Side-chain replacements in a minibinder against a DUF488 protein

The starting design is a 75-residue minibinder with three helices, set against a DUF488 domain-containing protein from a Clostridiaceae bacterium. All structures and outcomes here come from computation, and no affinity has been measured.

Target sequence: MITTSYMANYRKFGNRTPVCIMRWKPKYFDGIYFSSLAPSSENLSSYKDGRISFGTFHDDMLKQLEVLNPREVLHQLEQLGSDIVLLCTCKDYEHCHRKIVADWLSKELNIEIKEL

Starting binder: GPQLEVTPELEAEAREIVEPFMEDYRRIRARKAAGEPLSEQERAALLDLSGMNDEEIAEAMFAYQLSILARRQQQ

Here is the predicted structure of the unmutated complex.
Amino acid sequence: MITTSYMANYRKFGNRTPVCIMRWKPKYFDGIYFSSLAPSSENLSSYKDGRISFGTFHDDMLKQLEVLNPREVLHQLEQLGSDIVLLCTCKDYEHCHRKIVADWLSKELNIEIKEL
Amino acid sequence: GPQLEVTPELEAEAREIVEPFMEDYRRIRARKAAGEPLSEQERAALLDLSGMNDEEIAEAMFAYQLSILARRQQQ
């Protein structure tokens, strides 16, 4: 089962495998990083700098995701654990790439993905 | 039910990981401000964490490390 959350909400994760979907991979941290689900640096910087709207960020993120095979993504996530929580740092789910990923997987695979 | 058991020992371990990370993050930020070249991972860190203050970054990184450490102890 796949869910989403933000890192500071860790008390809600239970026994779910935490999987970070950010481009950055800290060298000190043990953890699981799935960076193909992170936005490109150009898309993210454009959005964070206010050069594009969230709607444009969303559409550009979907173009990234469309080159991936959603069943292979699901298979790779399931190899990490039976229950997964996809994480980024931002508390604002409605304006975060984790929502875009969740919506894309939900639609392509006909599964339900909930924010914790 | 209690899913993650967080102990003072796990908190101390997570803090020991996060502290040098925060020192490195501040150095990366200073190097960028000085116009020095950054690696792809250093640029990614600044971008992914932009918009957060140091306390928020430390909290997020601490929480993430805690979740990994606590889960491993229960595995």

The binder's first helix rests on the target's Trp24, Tyr28 and Phe29. Its second helix follows the target loop around Arg23 and Trp24 and reaches the target's Ser41 to Lys48. Its third crosses a largely nonpolar surface that includes the target's Met7, Tyr10, Pro18 and Phe29. Each step alters the template, meaning the best design so far, and every replacement is in the binder.

The first step is Gln65Ala, in the third helix, where glutamine lies against the target's Phe29 and hydrogen-bonds to the backbone of its Asp30. The design comes out ahead in the prediction and becomes the template. Alanine gives up the bond but still meets Phe29, while the binder's Met61 gains contact with the target's Pro26. A smaller side chain may let the helix settle more comfortably on the aromatic ring.

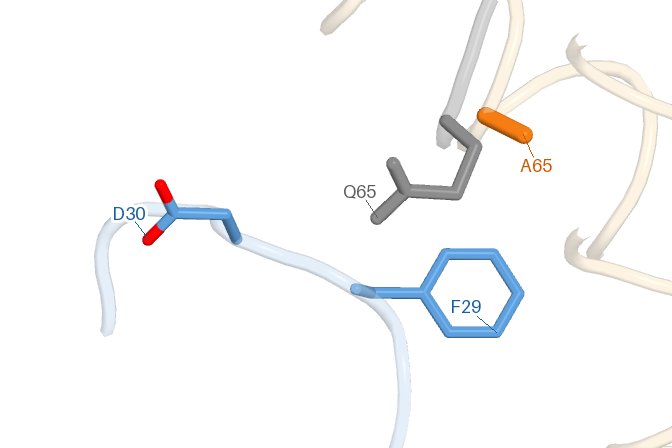
Gln65Ala beside the target's Phe29 and Asp30, with the old side chain gray, the new one orange and target residues blue. The close-ups each come from a single predicted structure, whose polar contacts are dashed; the text follows the consensus of the predictions, so the two can differ.

Glu40Asp and Gln41Lys come together in the second helix. Glu40 has no steady partner in this template, whereas Gln41 touches the target's Trp24 and hydrogen-bonds to the backbone of its Arg23 and Lys25. The pair is predicted to be harmful. Asp40 finds no partner either, and Lys41 only grazes Trp24. Adding positive charge beside an already basic loop is a plausible cause.

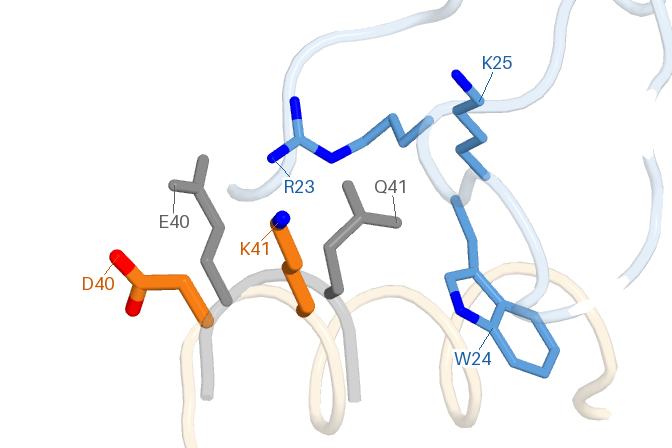
Gln41Lys and Glu40Asp, with the target's Arg23, Trp24 and Lys25.

Next are Asp48Glu and Ala65Tyr. Asp48, in the second helix, contacts the target's Trp24 and bonds through its own backbone to the target's Thr89; Ala65 rests on the target's Phe29. This variant is expected to be a much weaker binder. Glu48 reaches the target's Met22, Trp24, Lys48 and Thr89, and Tyr65 stays on Phe29. The contacts show no obvious fault, though either larger side chain could crowd the fit.

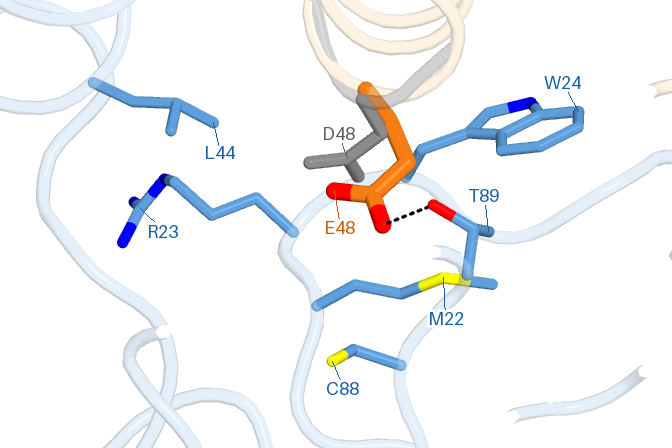
Asp48Glu among the target's Met22, Arg23, Trp24, Leu44, Cys88 and Thr89.

Ser50Asn is combined with Tyr64Met. The loop residue Ser50 hydrogen-bonds to the target's Lys48. Tyr64, in the third helix, nestles among the target's Met7, Cys20, Phe29, Tyr33 and Leu87, with a hydrogen bond to Tyr33. The prediction puts this design far behind. Asn50 keeps a backbone bond to Lys48, but Met64 loses Tyr33 and Leu87. Methionine probably fills the pocket less completely, and it has no hydroxyl to offer.

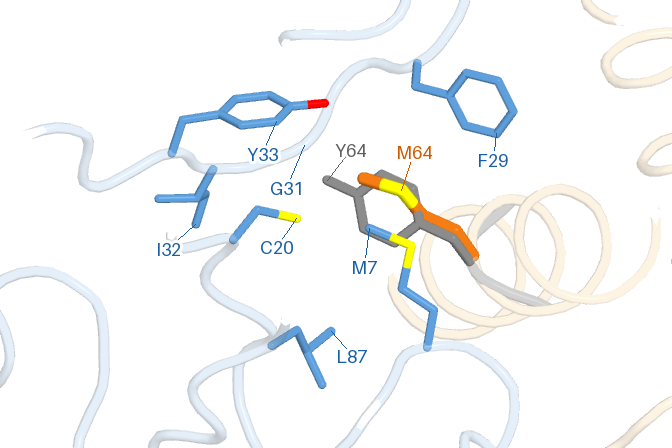
Tyr64Met with the target's Met7, Cys20, Phe29, Gly31, Ile32, Tyr33 and Leu87.

Pro20Phe changes a first-helix residue that leans on the target's Tyr28. It is predicted to be harmless, with no gain, so the template stays. Phenylalanine meets the same tyrosine and nothing else, suggesting that extra surface has little use here.

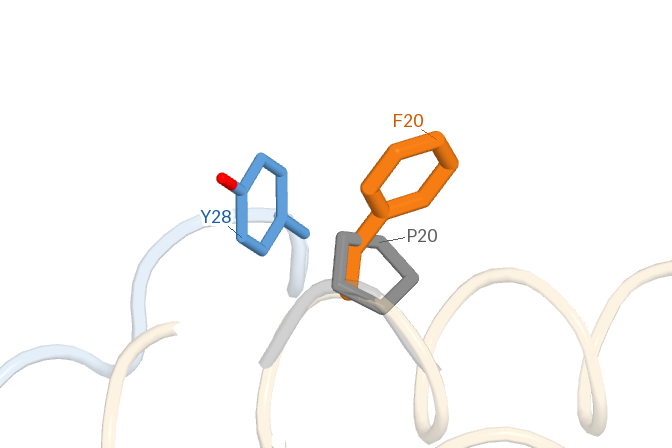
Pro20Phe next to the target's Tyr28.

One turn along, Asp24Trp replaces an aspartate that touches and hydrogen-bonds to the target's Tyr28. The prediction is essentially unchanged. The new tryptophan lies against the target's Lys27 instead, so either one contact offsets the other or neither matters much.

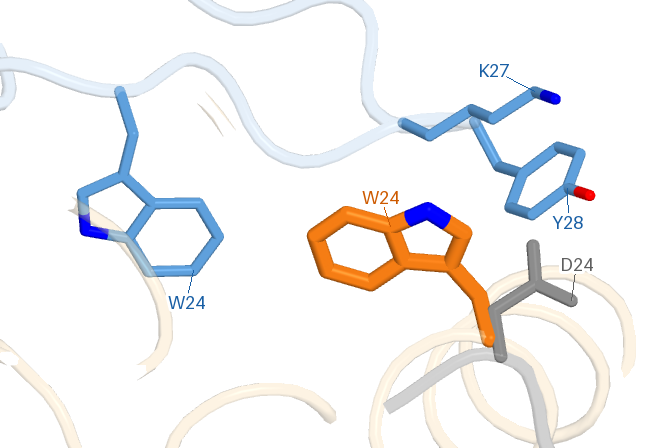
Asp24Trp with the target's Trp24, Lys27 and Tyr28.

Ala63Gly and Arg72Lys both fall in the third helix. Ala63 sits against the target's Ala8 and Tyr10, and Arg72 forms a salt bridge with the target's Asp30. Together they are predicted to be helpful, and both enter the template. Lys72 preserves the salt bridge, and Gly63 only brushes the target's Met7 and Tyr10. The binder's Gln3 and Leu4 now engage the target's Arg11, Leu4 through a backbone-to-backbone hydrogen bond. Glycine usually costs helix stability, but here it may allow a closer approach; its share cannot be separated from the lysine's.

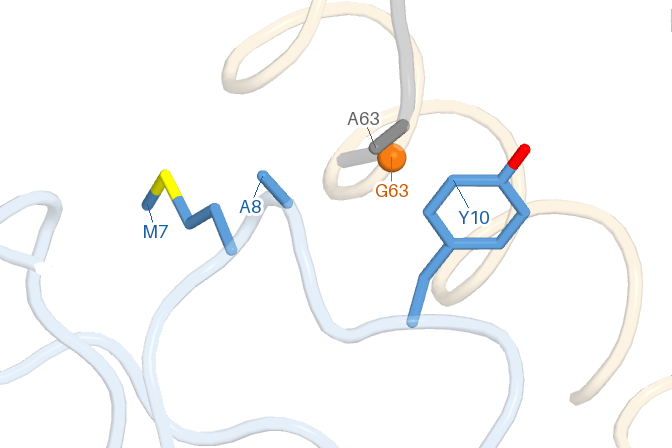
Ala63Gly facing the target's Met7, Ala8 and Tyr10.

Leu4Gln and Ser50Ala alter two loop positions. Leu4 contacts the target's Tyr10 and Arg11 and makes that backbone bond, while Ser50 now scarcely reaches the target's Lys48. The design comes out level with the template. Gln4 retains only a faint contact, with the target's Asn15, and Ala50 is as marginal as the serine. The hold of the binder's N-terminal tail on Arg11 therefore looks dispensable.

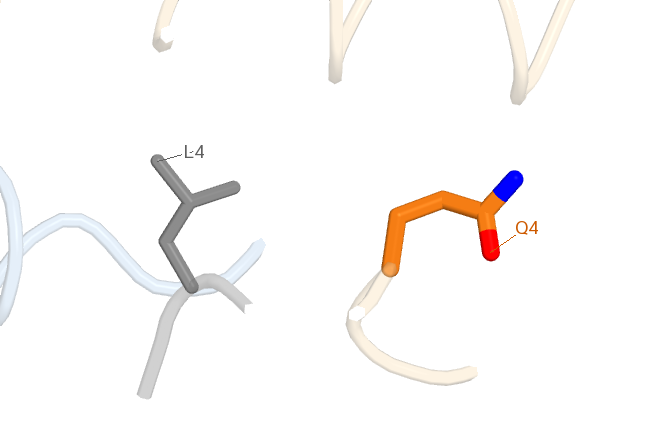
Leu4Gln, with the old binder laid onto the new pose and no target residue near enough to be drawn.

The following step pairs Val6Phe, in the tail, with Glu59Ile, in the third helix. Val6 skims the target's Tyr10, and Glu59 skims its Ala8, Tyr10 and Arg11. No real change in binding is predicted. Phe6 makes firmer contact with Tyr10 and Ile59 hardly meets Ala8, while the backbone bond from the binder's Leu4 disappears. Both positions seem too peripheral for added hydrophobicity to pay.

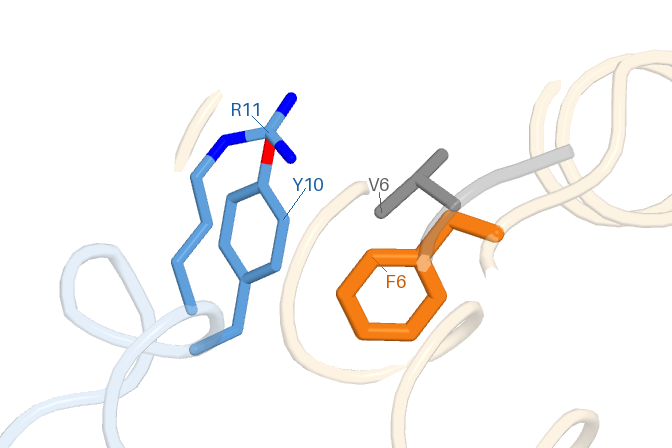
Val6Phe near the target's Tyr10 and Arg11.

Leu47Phe enlarges a second-helix residue resting on the target's Leu44 and Ser45. The variant is expected to be neither a stronger nor a weaker binder. The ring extends to the target's Lys48 and Asp49, but contacts elsewhere with the target's Arg11 and Thr89 lapse. Charged neighbours may offer a phenyl ring little useful burial.

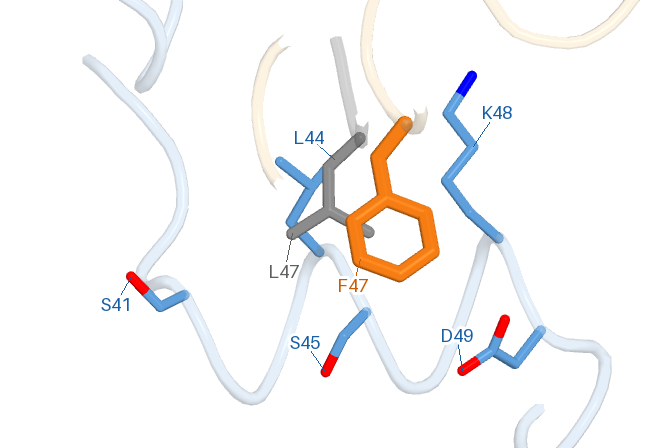
Leu47Phe beside the target's Ser41, Leu44, Ser45, Lys48 and Asp49.

With Pro20Leu and Glu40Arg, the binder exchanges the proline on the target's Tyr28 and a glutamate that just reaches the target's Arg23. The combination is predicted to be harmless but brings no benefit. Leu20 keeps the Tyr28 contact, and Arg40 has no steady partner. Since even a charge reversal is tolerated at 40, suspicion for the earlier Glu40Asp and Gln41Lys result falls more on the lysine.

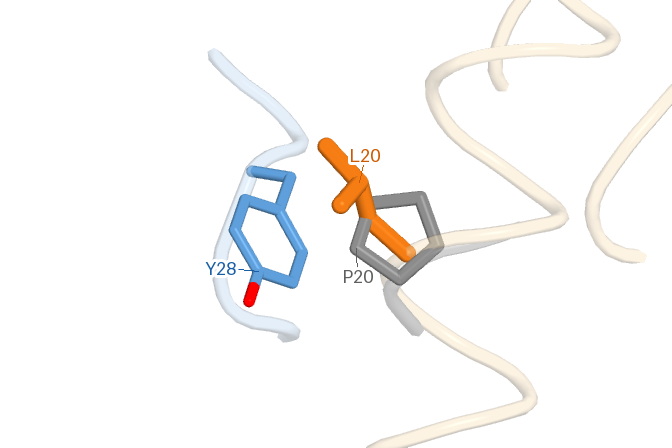
Pro20Leu against the target's Tyr28.

Ala65Gly removes the methyl group lying on the target's Phe29. The prediction hardly moves, and alanine stays. Glycine has almost no contact with the ring, which supports the idea that this position serves by leaving room.

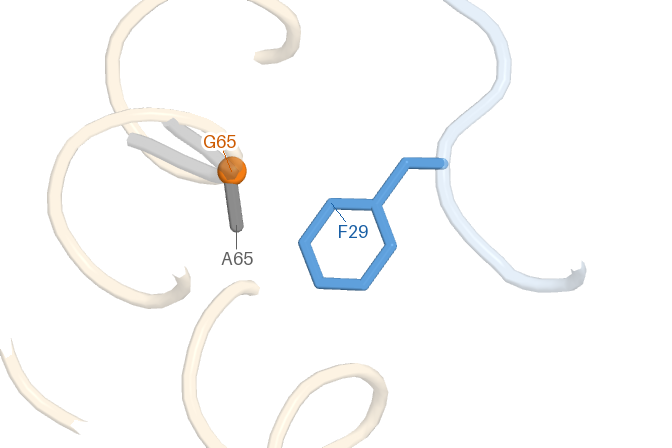
Ala65Gly beside the target's Phe29.

Gln3Glu and Ser67Asp each introduce an acid. Gln3, in the tail, touches the target's Arg11; Ser67, in the third helix, fits against the target's Phe13 and Pro18. The pair is predicted to be very harmful. Glu3 has no lasting contact, and Asp67 keeps Phe13 but loses Pro18. Other variants shed the Arg11 contact without penalty, so the likelier cause is a carboxylate pressed against nonpolar residues, where it gives up water without gaining a countercharge.

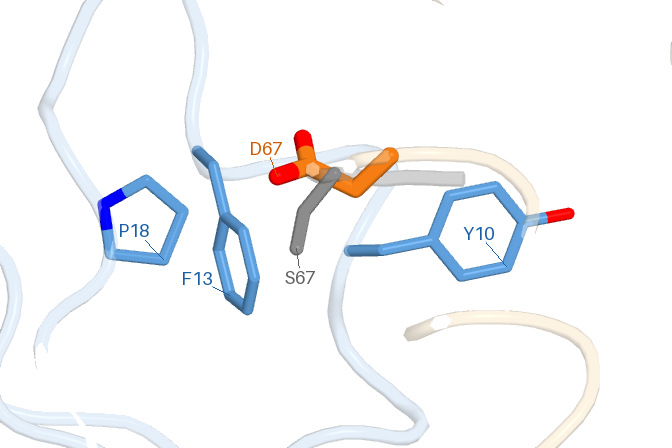
Ser67Asp with the target's Tyr10, Phe13 and Pro18.

Ala60Phe and Tyr64Asn lie a turn apart on the third helix. Ala60 lightly touches the target's Met7 and Ala8, and Tyr64 occupies its pocket, bonded to the target's Tyr33. A much weaker binder is expected from this step. Phe60 spreads over the target's Met7, Met22, Trp24 and Thr89, but Asn64 retains only Met7 and Phe29. The short, polar asparagine probably leaves the pocket underfilled, and the new ring at 60 either fails to compensate or adds crowding.

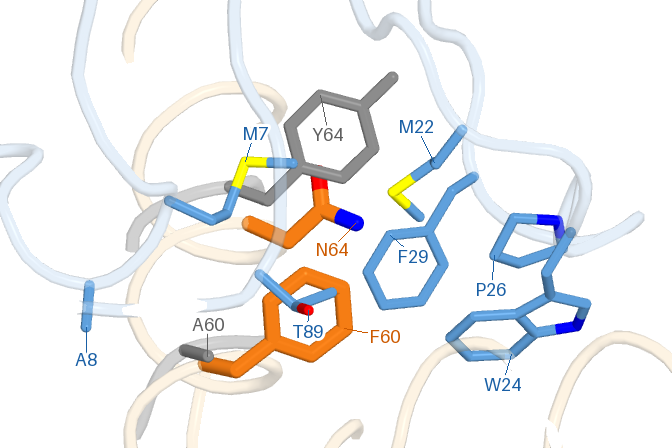
Tyr64Asn and Ala60Phe with the target's Met7, Ala8, Met22, Trp24, Pro26, Phe29 and Thr89.

Glu59Asp and Gly63Val replace residues with only glancing contacts: Glu59 with the target's Ala8, Tyr10 and Arg11, and Gly63 with its Met7 and Tyr10. This design falls far behind in the prediction. Asp59 has no steady contact, while Val63 presses on Ala8 and Tyr10. As isoleucine was tolerated at 59, the branched valine is the more likely cause, perhaps propping the helix away from the target.

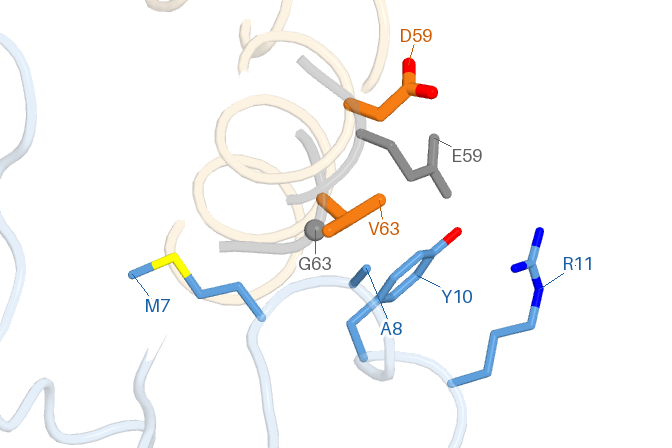
Gly63Val and Glu59Asp with the target's Met7, Ala8, Tyr10 and Arg11.

Gln41Glu and Ala45Phe return to the second helix, where Gln41 bonds to the backbone of the target's Arg23 and Lys25, and Ala45 touches its Trp24. The result is a predicted tie with the template. Glu41 loses those bonds, and Phe45 remains on Trp24. The ring may make up for the loss, or the bonds may matter little. Either fits the idea that lysine's charge was the earlier problem at 41.

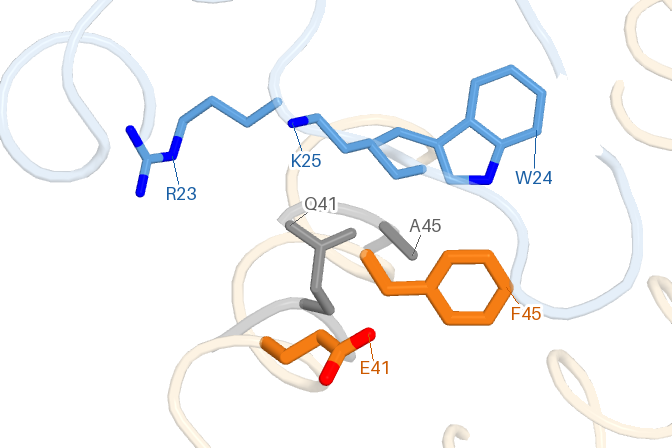
Gln41Glu and Ala45Phe with the target's Arg23, Trp24 and Lys25.

Phe21Trp and Arg71Trp affect the first and third helices. Phe21 lies against the target's Trp24, Tyr28 and Phe29, and Arg71 touches and hydrogen-bonds to its Thr17. This design is expected to be a stronger binder, and it becomes the template. Trp21 shifts onto the target's Pro26, keeps Phe29 and bonds to the backbone of Lys27, while the first helix lets go of Tyr28. Trp71 retains the Thr17 bond and also covers the target's Pro18 and Ile32. An indole offers a broad nonpolar face and a hydrogen-bond donor, which plausibly suits both sites, though neither replacement is tested alone.

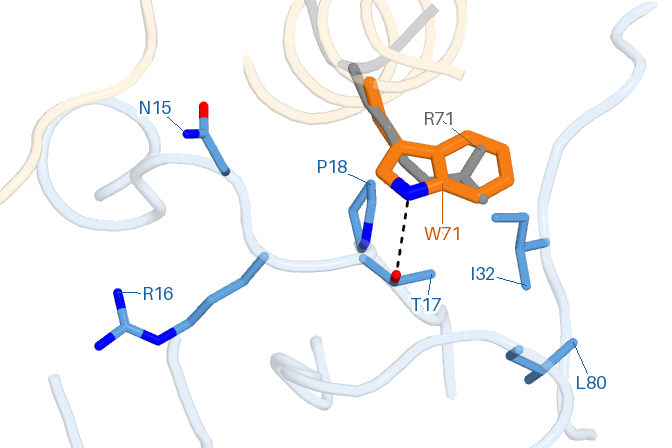
Arg71Trp with the target's Asn15, Arg16, Thr17, Pro18, Ile32 and Leu80.

Tyr64Ile and Trp71Leu exchange aromatic side chains for aliphatic ones. Tyr64 fills its pocket, now bonding to the backbone of the target's Ile32, and Trp71 covers the target's Thr17, Pro18 and Ile32. The prediction places the variant far behind. Ile64 picks up Pro18 but loses the target's Tyr33 and Leu87, Leu71 touches only Thr17, and both hydrogen bonds vanish. Hydrophobicity alone seems a poor substitute for reach and a polar group.

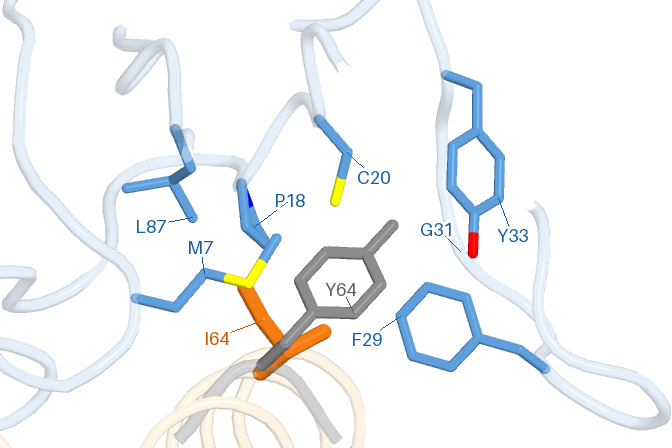
Tyr64Ile with the target's Met7, Pro18, Cys20, Phe29, Gly31, Tyr33 and Leu87.

The best design overall carries Phe21Trp, Ala63Gly, Gln65Ala, Arg71Trp and Arg72Lys. It comes out far ahead of the start in the prediction, with a confidently modelled interface.

Final binder: GPQLEVTPELEAEAREIVEPWMEDYRRIRARKAAGEPLSEQERAALLDLSGMNDEEIAEAMFGYALSILAWKQQQ

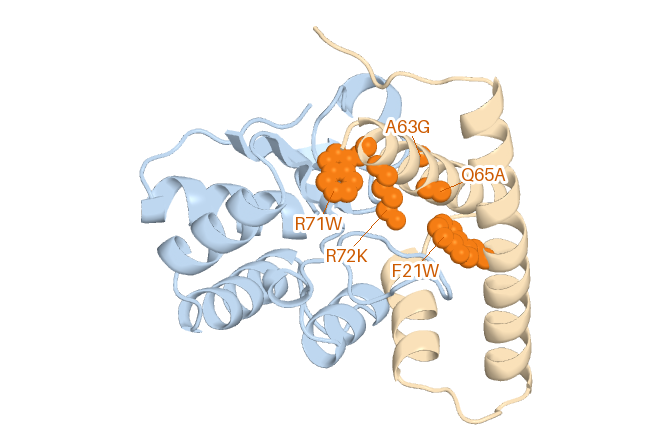
The whole final complex, with the target pale blue, the binder pale orange and side chains that differ from the start as orange spheres.

The predictions favor a binder anchored by its third helix. They favor tyrosine at 64, reaching the target's Tyr33 and Leu87 and making a hydrogen bond there. Every design without it falls far behind, although each also carries a second replacement. Around it they prefer small side chains: glycine at 63, alanine or glycine at 65, and uncharged serine at 67. As a pair, they favor tryptophan at 71, over the target's Thr17, Pro18 and Ile32, and tryptophan at 21, against its Pro26 and Phe29. Lysine at 72 maintains the salt bridge to the target's Asp30, and the binder's Asp48 is best left beside the target's Trp24.

Binder positions 4, 6, 20, 24, 45 and 47 accept the replacements tried without predicted gain. What the predictions suggest avoiding, with the caution that the evidence comes from paired replacements, is a smaller or nonaromatic residue at 64, bulk at 63 or 65, a longer acid at 48, negative charge at 67 and positive charge at 41.